Replacements in a minibinder against a Savagea macro domain protein

An arginine stands in a loop at the binding site of this target, a macro domain-containing protein from Savagea. The starting design was a 93-residue minibinder. Structures and outcomes were computed, not measured, with binding assessed from models of each complex.

Target sequence: MIEYVNLDIFKSKADAIVNPVNTVGVMGAGLAKLFAERYPKMEKEYVQLCEDGKLRVGMLHWYESDDYWLVNFPTKAHYENLSKLAYIEAGLKTFVATYKNYPIESISFPQLGSGLGGLVWEDVRQLMERYLQDLPLHIYIHVPPFHDA

Starting binder: QLFINGNVVPFGDKEQDRIRSVVERLYEEEGEEPEDLEEYIDEYFALLFLLAIDNPEELKKILKDEDKLYEYLKSDEFEELFDEYFGEDEDDQ

Modelled complex:
């Protein structure tokens, strides 16, 4: 079930929240910078995974914080690159295949790849609905006010 | 590693090294500038992840043999798929 909300993702009531990241280990701008400021232990683990080549486009990094499961979701390879729909699709397929390994009943997604990533939101939205709509999860998609802009 | 419905996708360290090696070979044959190599590699990895989720048994056979992987990545079918996902941003130009 997908519900669109205009709430700050850090105020979500969901079990998990998704953080859009690159794979070179930099949470330096946009939403990812806010995640790094709030979850420095998660950031340290993410950096180590990137340095070790253990987080690539299509993979997901799950981290249990004190309040949420954090899901680092690569939407671009390098922070200077634009996002691509294929990167988001690969991560969504992985999410569908692997989310049952984690004790979640609900998850909050931002608008993946459409802020600093440069993708058109409607294209990303259709892709997200295609993979997420029929999952036995309560899915929140956080839309305006602009979290990534 | 990636898990799909309880199965491990064969993208361990050996498979990743093989993929990188074959993509580097393709890149050299095309004569492209070195600074784009890592993005090129990441695009191939992303597409191969998509294929592994959809058809893990077929991809497993392709990944076992470096020459088979090379021939697959050069095939017309893979090039069309690659263009579908990573083709030019200006389709109507």
């Amino acid at each position: 079930m997908i519900e669109y909300v205009n709430l700050d993702i850090f105020k979500s009531k969901a079990d998990a929240i998704v953080n859009p990241v690159n794979t070179v280990g930099v949470m330096g701008a946009g939403l990812a910078k806010l995640f790094a400021e709030r979850y420095p232990k998660m950031e340290k683990e993410y950096v180590q995974l990137c340095e070790d080549g253990k987080l690539r486009v299509g993979m997901l990094h799950w981290y249990e914080s004190d309040d949420y499961w954090l899901v680092n979701f690569p939407t671009k390879a390098h922070y200077e690159n634009l996002s691509k729909l294929a990167y988001i699709e690969a991560g969504l397929k992985t999410f569908v295949a692997t989310y049952k390994n984690y004790p979640i009943e609900s998850i909050s997604f931002p608008q993946l790849g459409s802020g600093l990533g440069g993708l058109v939101w409607e294209d990303v939205r259709q892709l997200m609905e295609r993979y997420l709509q029929d999952l036995p999860l309560h899915i929140y998609i956080h839309v305006p006010p602009f979290h990534d802009a | 590693q990636l898990f799909i419905n309880g199965n491990v996708v064969p993208f361990g360290d050996k498979e990743q090294d093989r993929i990188r090696s074959v993509v580097e070979r393709l890149y050299e044959e095309e004569g492209e500038e070195p600074e784009d190599l890592e993005e090129y590699i990441d695009e191939y990895f992303a597409l191969l992840f998509l294929l592994a989720i959809d058809n893990p048994e077929e991809l497993k056979k392709i990944l076992k043999d470096e020459d088979k992987l090379y021939e697959y990545l050069k095939s017309d079918e893979f090039e069309e798929l690659f263009d579908e996902y990573f083709g030019e941003d200006e389709d109507d130009q």

In the starting model, the target's Arg56 met binder helices 1 and 2. Helix 2 ran on across the target helix bearing Tyr87, Ala90 and Lys93. Each step altered only the binder and was compared with the running best.

Step 1. Threonine in place of Phe49 and leucine in place of Ile53, both in helix 2, came out ahead in the prediction. The smaller threonine kept the target's Gly58 and traded Met59 for Ala90, while leucine added target Thr94 to Lys93. The binder shifted, losing Gln16's hydrogen bond to target Arg56 but pairing the backbone of its Asn7 with target Trp62. Neither replacement could be credited alone; both were carried forward.

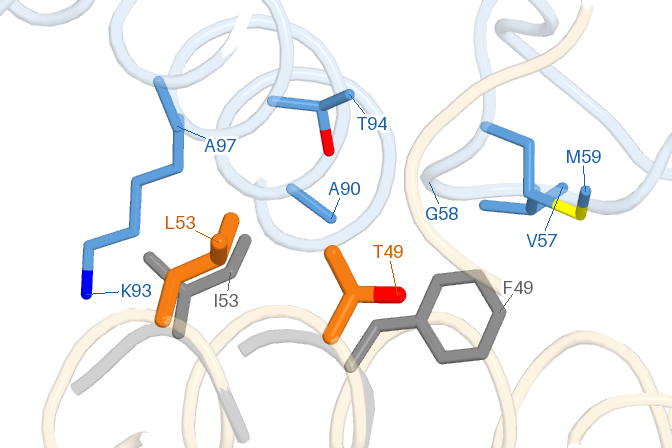
Threonine at 49 and leucine at 53 near target Gly58, Met59, Ala90 and Lys93, with old side chains gray, new ones orange and target residues blue. Only one of the repeated predictions is pictured each time, with dashes for its possible hydrogen bonds; some don't hold up in repeat predictions, and the text doesn't count them.

Step 2. Leucine in place of Asn7, in the strand, and serine in place of Val9, just beyond it, put the design far ahead in the prediction. Asparagine had hydrogen-bonded to target Glu45 and Trp62; leucine lay against target Leu49, Lys54, Leu55 and His61. Serine touched target Met59, giving up valine's contacts with Leu60, Thr94 and Thr98. Binder Phe3 also reached target Trp69, Asn101 and Tyr102. Covering the largely nonpolar patch at position 7 may have contributed. This became the running best.

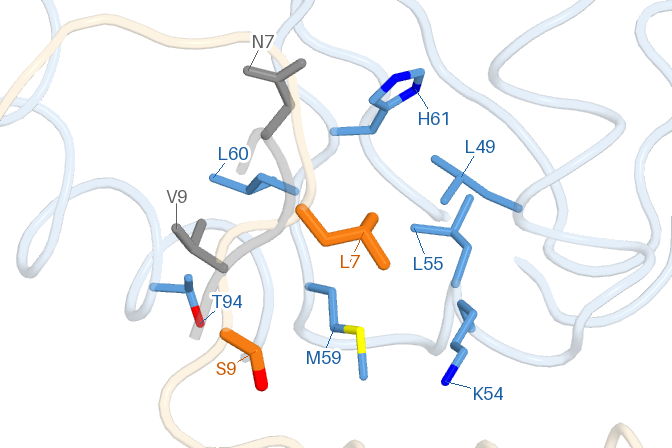
Leucine at 7 and serine at 9 with target Leu49, Leu55, Met59 and His61.

Step 3. Valine in place of Leu7, with glutamate in place of Lys14, came out level. Valine held much the same target patch, exchanging Lys54 for Met59, and position 14 in helix 1 stayed clear of the target. Neither was kept.

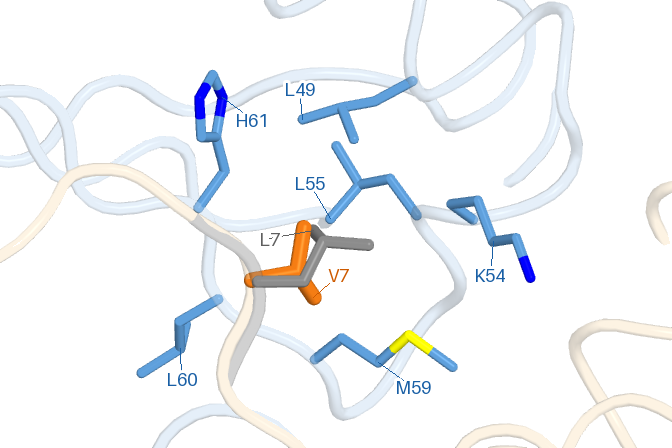
Valine at 7 with target Leu49, Leu55, Met59 and His61.

Step 4. With aspartate in place of Glu38 and phenylalanine in place of Leu53, the design fell far behind and was dropped. No reliable binding arrangement was predicted. Glu38, in helix 2, had formed a salt bridge with target Arg56, and Leu53 had rested against target Lys93. A shorter acid might have missed the arginine, or the ring might have been too bulky.

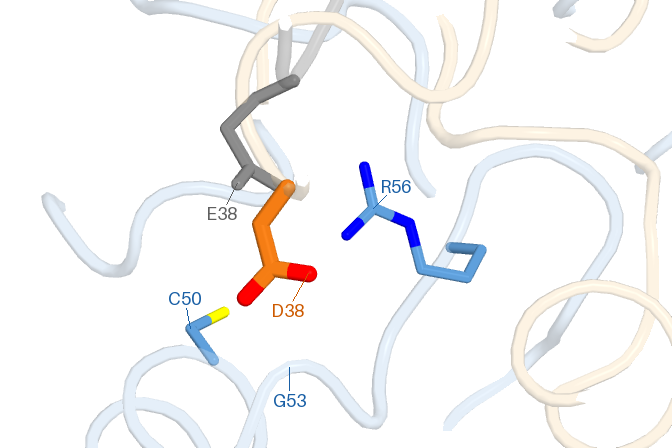
Aspartate at 38, laid onto the earlier design's pose, near target Cys50, Gly53 and Arg56.

Step 5. Isoleucine in place of Phe3 and threonine in place of Arg20 made no real difference to the prediction. In the binder's opening loop, isoleucine retained target Asn101 but lost Trp69, Tyr102 and Pro103. Threonine removed a positive charge near target Arg56, so a loss and a gain may have cancelled. The running best stood.

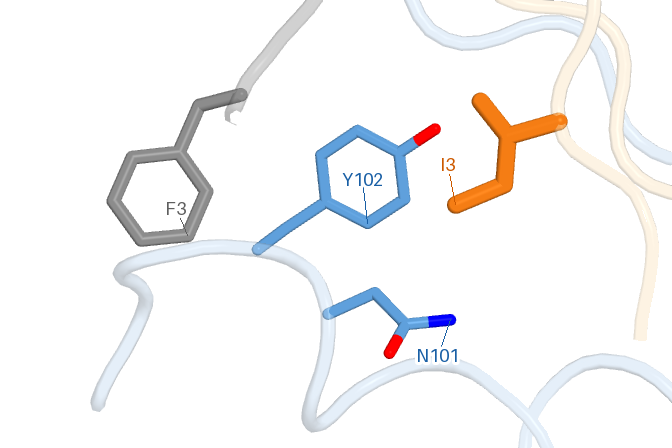
Isoleucine at 3 near target Asn101 and Tyr102, with the old binder laid onto the new pose.

Step 6. Phenylalanine in place of Leu7 and leucine in place of Ala46 came out far behind and were discarded. The complex could not be modelled with confidence. Leu7 had occupied the patch around target Leu55, and Ala46, in helix 2, had sat against target Tyr87. Both replacements added bulk, so crowding at either position was plausible.

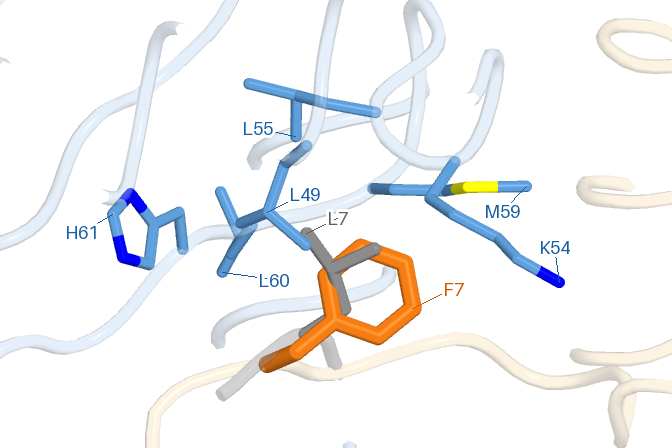
Phenylalanine at 7 with target Leu49, Lys54, Leu55 and His61.

Step 7. Asparagine in place of Gln16, histidine in place of Asp42 and glycine in place of Phe86 left the design far behind, and none was retained. Its placement became uncertain. Asp42, in helix 2, had formed a salt bridge with target Arg56 and hydrogen bonds with Thr23 and the Val57 backbone; histidine lacked its negative charge. Gln16 had touched target Met59, and Phe86, in helix 5, had covered target Lys84, Ala86 and Tyr87. Any of these losses could have mattered.

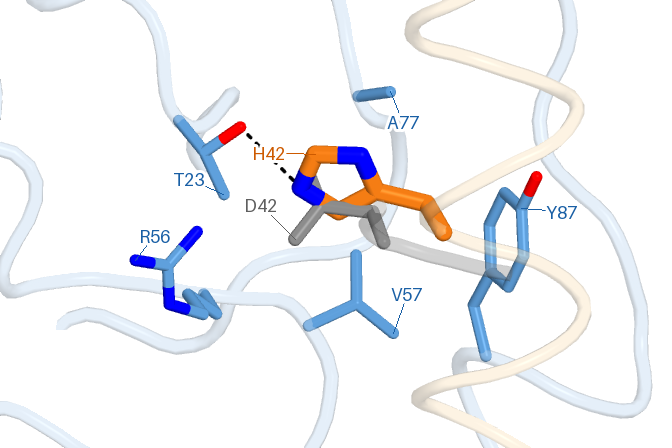
Histidine at 42 with target Thr23, Arg56, Val57 and Ala77.

Step 8. Tryptophan in place of Gln1, glutamate in place of Asp42 and alanine in place of Phe45 came out far behind. Again the prediction yielded no dependable complex. Gln1 had only grazed target Asn101. Glutamate preserved the charge at 42 but may have been too long for aspartate's hydrogen bonds, while alanine removed a ring lying against target Arg56 and Met59. The running best was unchanged.

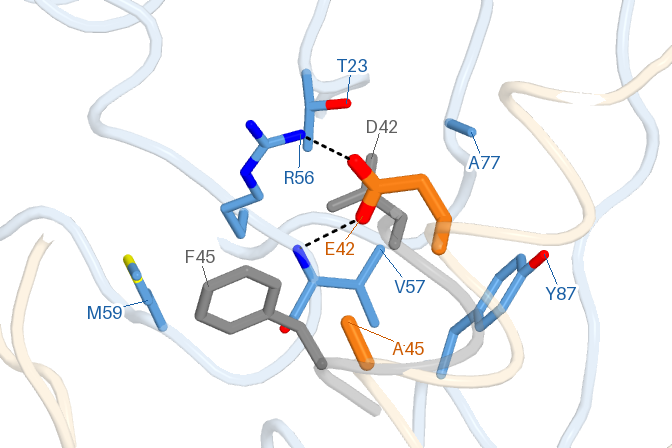
Glutamate at 42 and alanine at 45 with target Thr23, Arg56, Val57 and Met59.

Step 9. Tyrosine in place of Phe3 and valine in place of Ile41 finished far behind in the prediction and were set aside. Tyrosine made no lasting contact with the target, whereas valine, in helix 2, still touched target Arg56. Binder Asn5 lost its hydrogen bond to the target's Glu64 backbone, and Leu7 left target His61. The binder's opening segment appeared looser, but the cause was unclear.

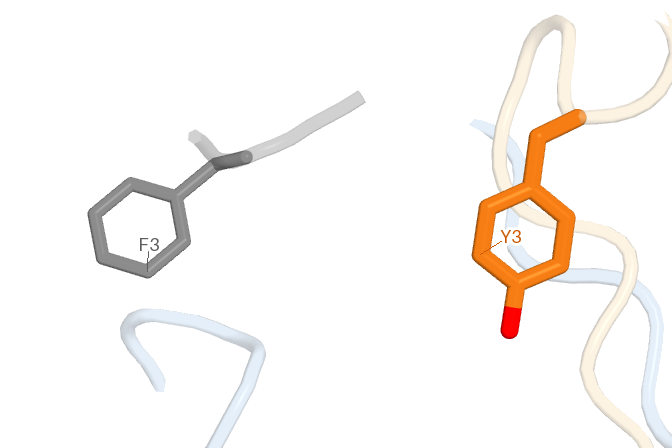
Tyrosine at 3, with the old binder laid onto the new pose and no target residue close enough to draw.

Step 10. With lysine in place of Gly6 and aspartate in place of Leu53, the design came out far behind. Lysine kept the strand's backbone bond to target Trp62 and formed a salt bridge with Glu45; aspartate formed one with target Lys93. However, binder Asn5 lost target Tyr63 and Glu64. Exposed ion pairs often gain little over contact with water, and these perhaps failed to offset the lost packing. Neither replacement was kept.

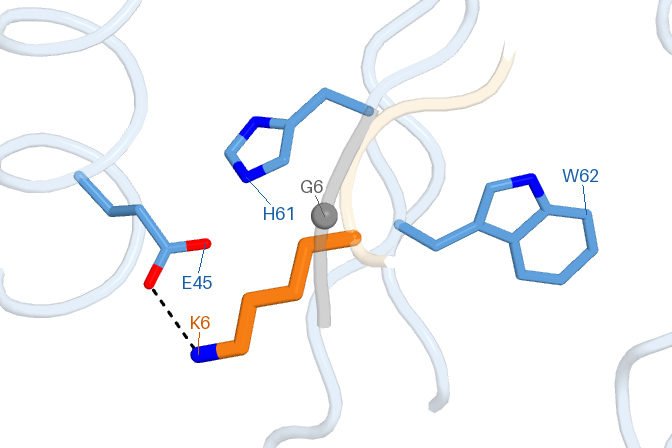
Lysine at 6 with target Glu45, His61 and Trp62.

Step 11. Isoleucine in place of Phe3, paired with tryptophan in place of Leu50, fell far behind and was not adopted. Tryptophan, in helix 2, hydrogen-bonded to target Glu89 and Tyr131 but lost leucine's contact with Ala90. Isoleucine left target Trp69 and Pro103, and binder Val8 left target Trp62. Since isoleucine had been tolerated in step 5, the bulky tryptophan was the likelier cause.

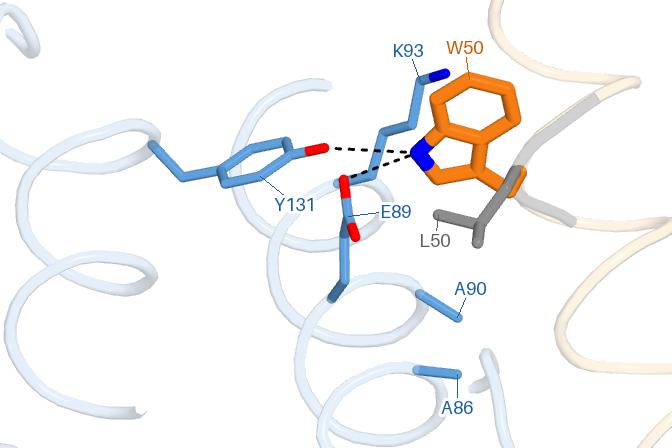
Tryptophan at 50 with target Glu89, Ala90, Lys93 and Tyr131.

Step 12. Proline in place of Asp36, asparagine in place of Glu38 and alanine in place of Ile62 came out ahead in the prediction. Asparagine gave up the salt bridge to target Arg56 but hydrogen-bonded to that residue, Thr23 and the Ala77 backbone, and touched Val24. Binder Arg20 gained a hydrogen bond to the target's Gly53 backbone. The neutral amide seemed to suit these loops, although positions 36 and 62, both off the interface, may have helped indirectly. All three entered the running best.

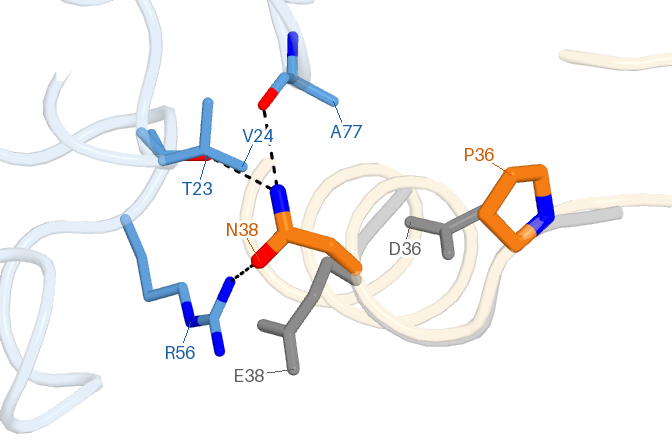
Asparagine at 38 and proline at 36 with target Thr23, Val24, Arg56 and Ala77.

Step 13. Valine in place of Leu7, phenylalanine in place of Tyr40 and valine in place of Leu47 left the prediction about level. Position 7 again swapped target Lys54 for Met59, and the two helix 2 positions stayed out of contact. None was carried forward.

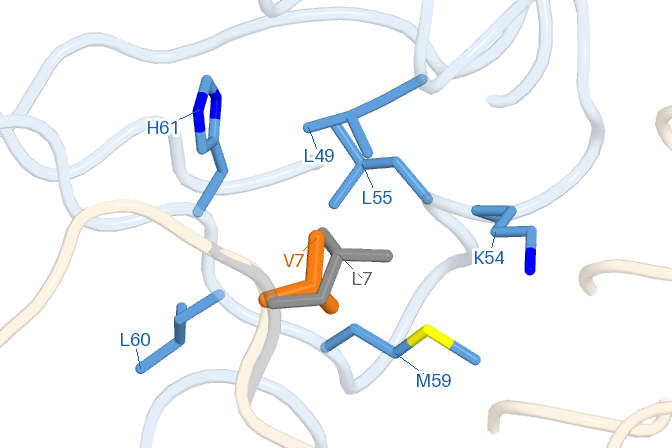
Valine at 7 beside target Leu49, Leu55, Met59 and His61.

Step 14. Tyrosine in place of Phe3 and serine in place of Asp92 came out even with the running best, which stayed. Phe3 had by then touched only target Tyr102; tyrosine added Trp69, Asn101 and Pro103 without predicted benefit. Position 92, in the tail, did not engage the target.

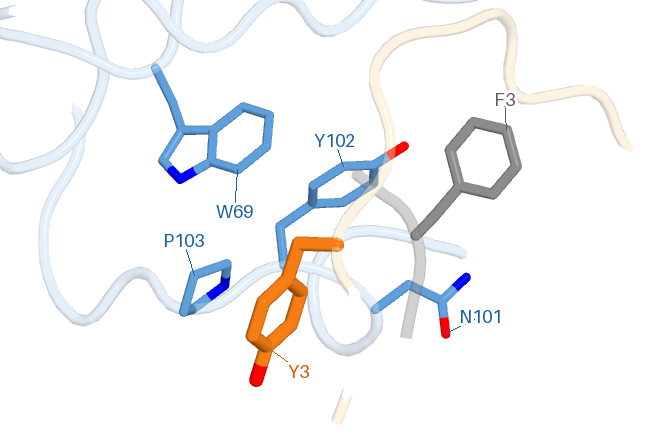
Tyrosine at 3 with target Trp69, Asn101, Tyr102 and Pro103, the old binder laid onto the new pose.

Step 15. Tyrosine in place of Phe3, with phenylalanine in place of Tyr85, came out neither ahead nor behind and was not kept. This time tyrosine merely brushed target Trp69, suggesting that contacts from this loop counted for little. In helix 5, the ring at 85 still met target Ala86 without its hydroxyl.

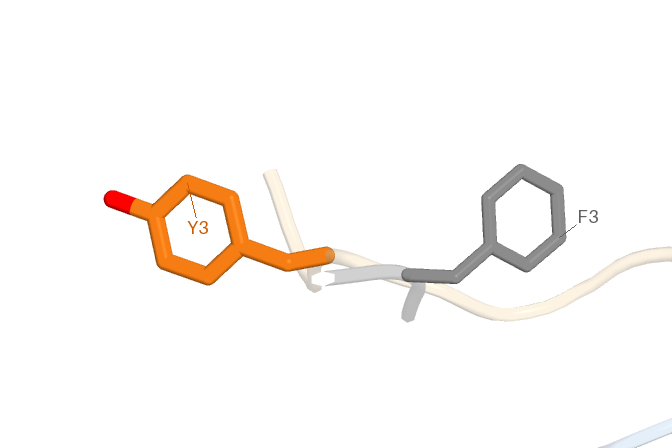
Tyrosine at 3, the old binder laid onto the new pose, with no target residue near enough to show.

Step 16. Leucine in place of Phe3 and threonine in place of Leu7 drew level in the prediction. Leucine extended from target Tyr102 to Trp69, Asn101 and Pro103. The smaller, more polar threonine kept target Leu49 and His61 but lost Lys54 and Leu55, so full coverage of that patch seemed dispensable. The running best stood.

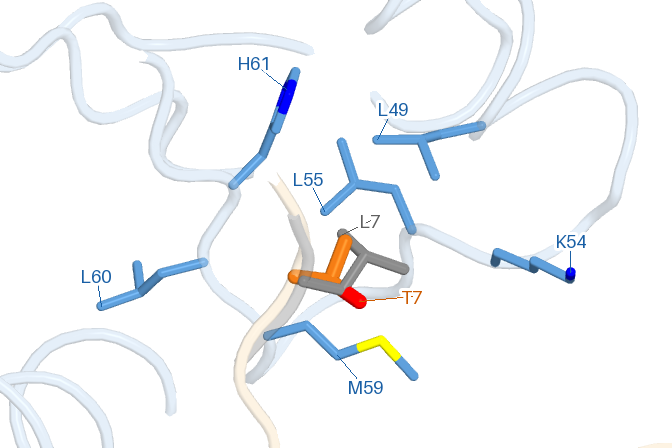
Threonine at 7 with target Leu49, Lys54, Leu55 and His61.

The best design overall came from step 12 and included the replacements of steps 1 and 2. It came out far ahead of the start, with a confidently predicted interface.

Final binder: QLFINGLVSPFGDKEQDRIRSVVERLYEEEGEEPEPLNEYIDEYFALLTLLALDNPEELKKALKDEDKLYEYLKSDEFEELFDEYFGEDEDDQ

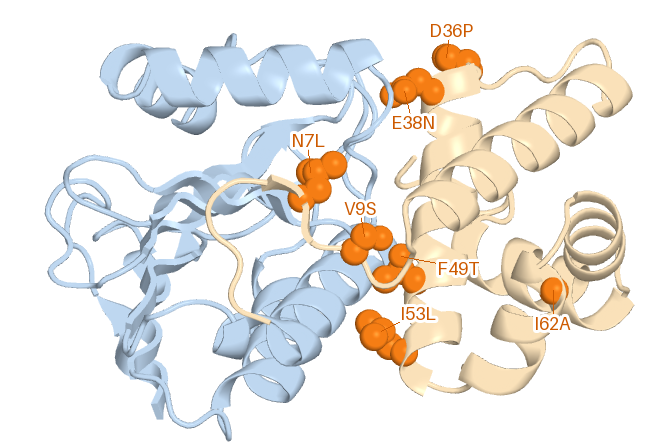
The whole final complex, with the target pale blue, the binder pale orange and side chains that differ from the start as orange spheres.

The predictions favored a binder strand that paired through Gly6 and Val8 with the target's Trp62 and Leu60, with a moderately sized side chain at 7: leucine, valine or threonine. Around target Arg56 and Thr23, they favored aspartate at binder position 42 and asparagine at 38, with Ile41 and Phe45 against the arginine. Along the target helix, they favored compact or aliphatic binder residues (Ala46, Thr49, Leu50 and Leu53). These were flanked by salt bridges from binder Glu43 and Asp54 to target Lys84 and Lys93, and by the binder's rings at 85 and 86. Binder position 3 was usually tolerant.

The predictions disfavored designs with added bulk at binder positions 7, 46, 50 or 53, new charges at 6 and 53, or the loss of Asp42. Because replacements always came in groups, these single-position preferences remain inferences.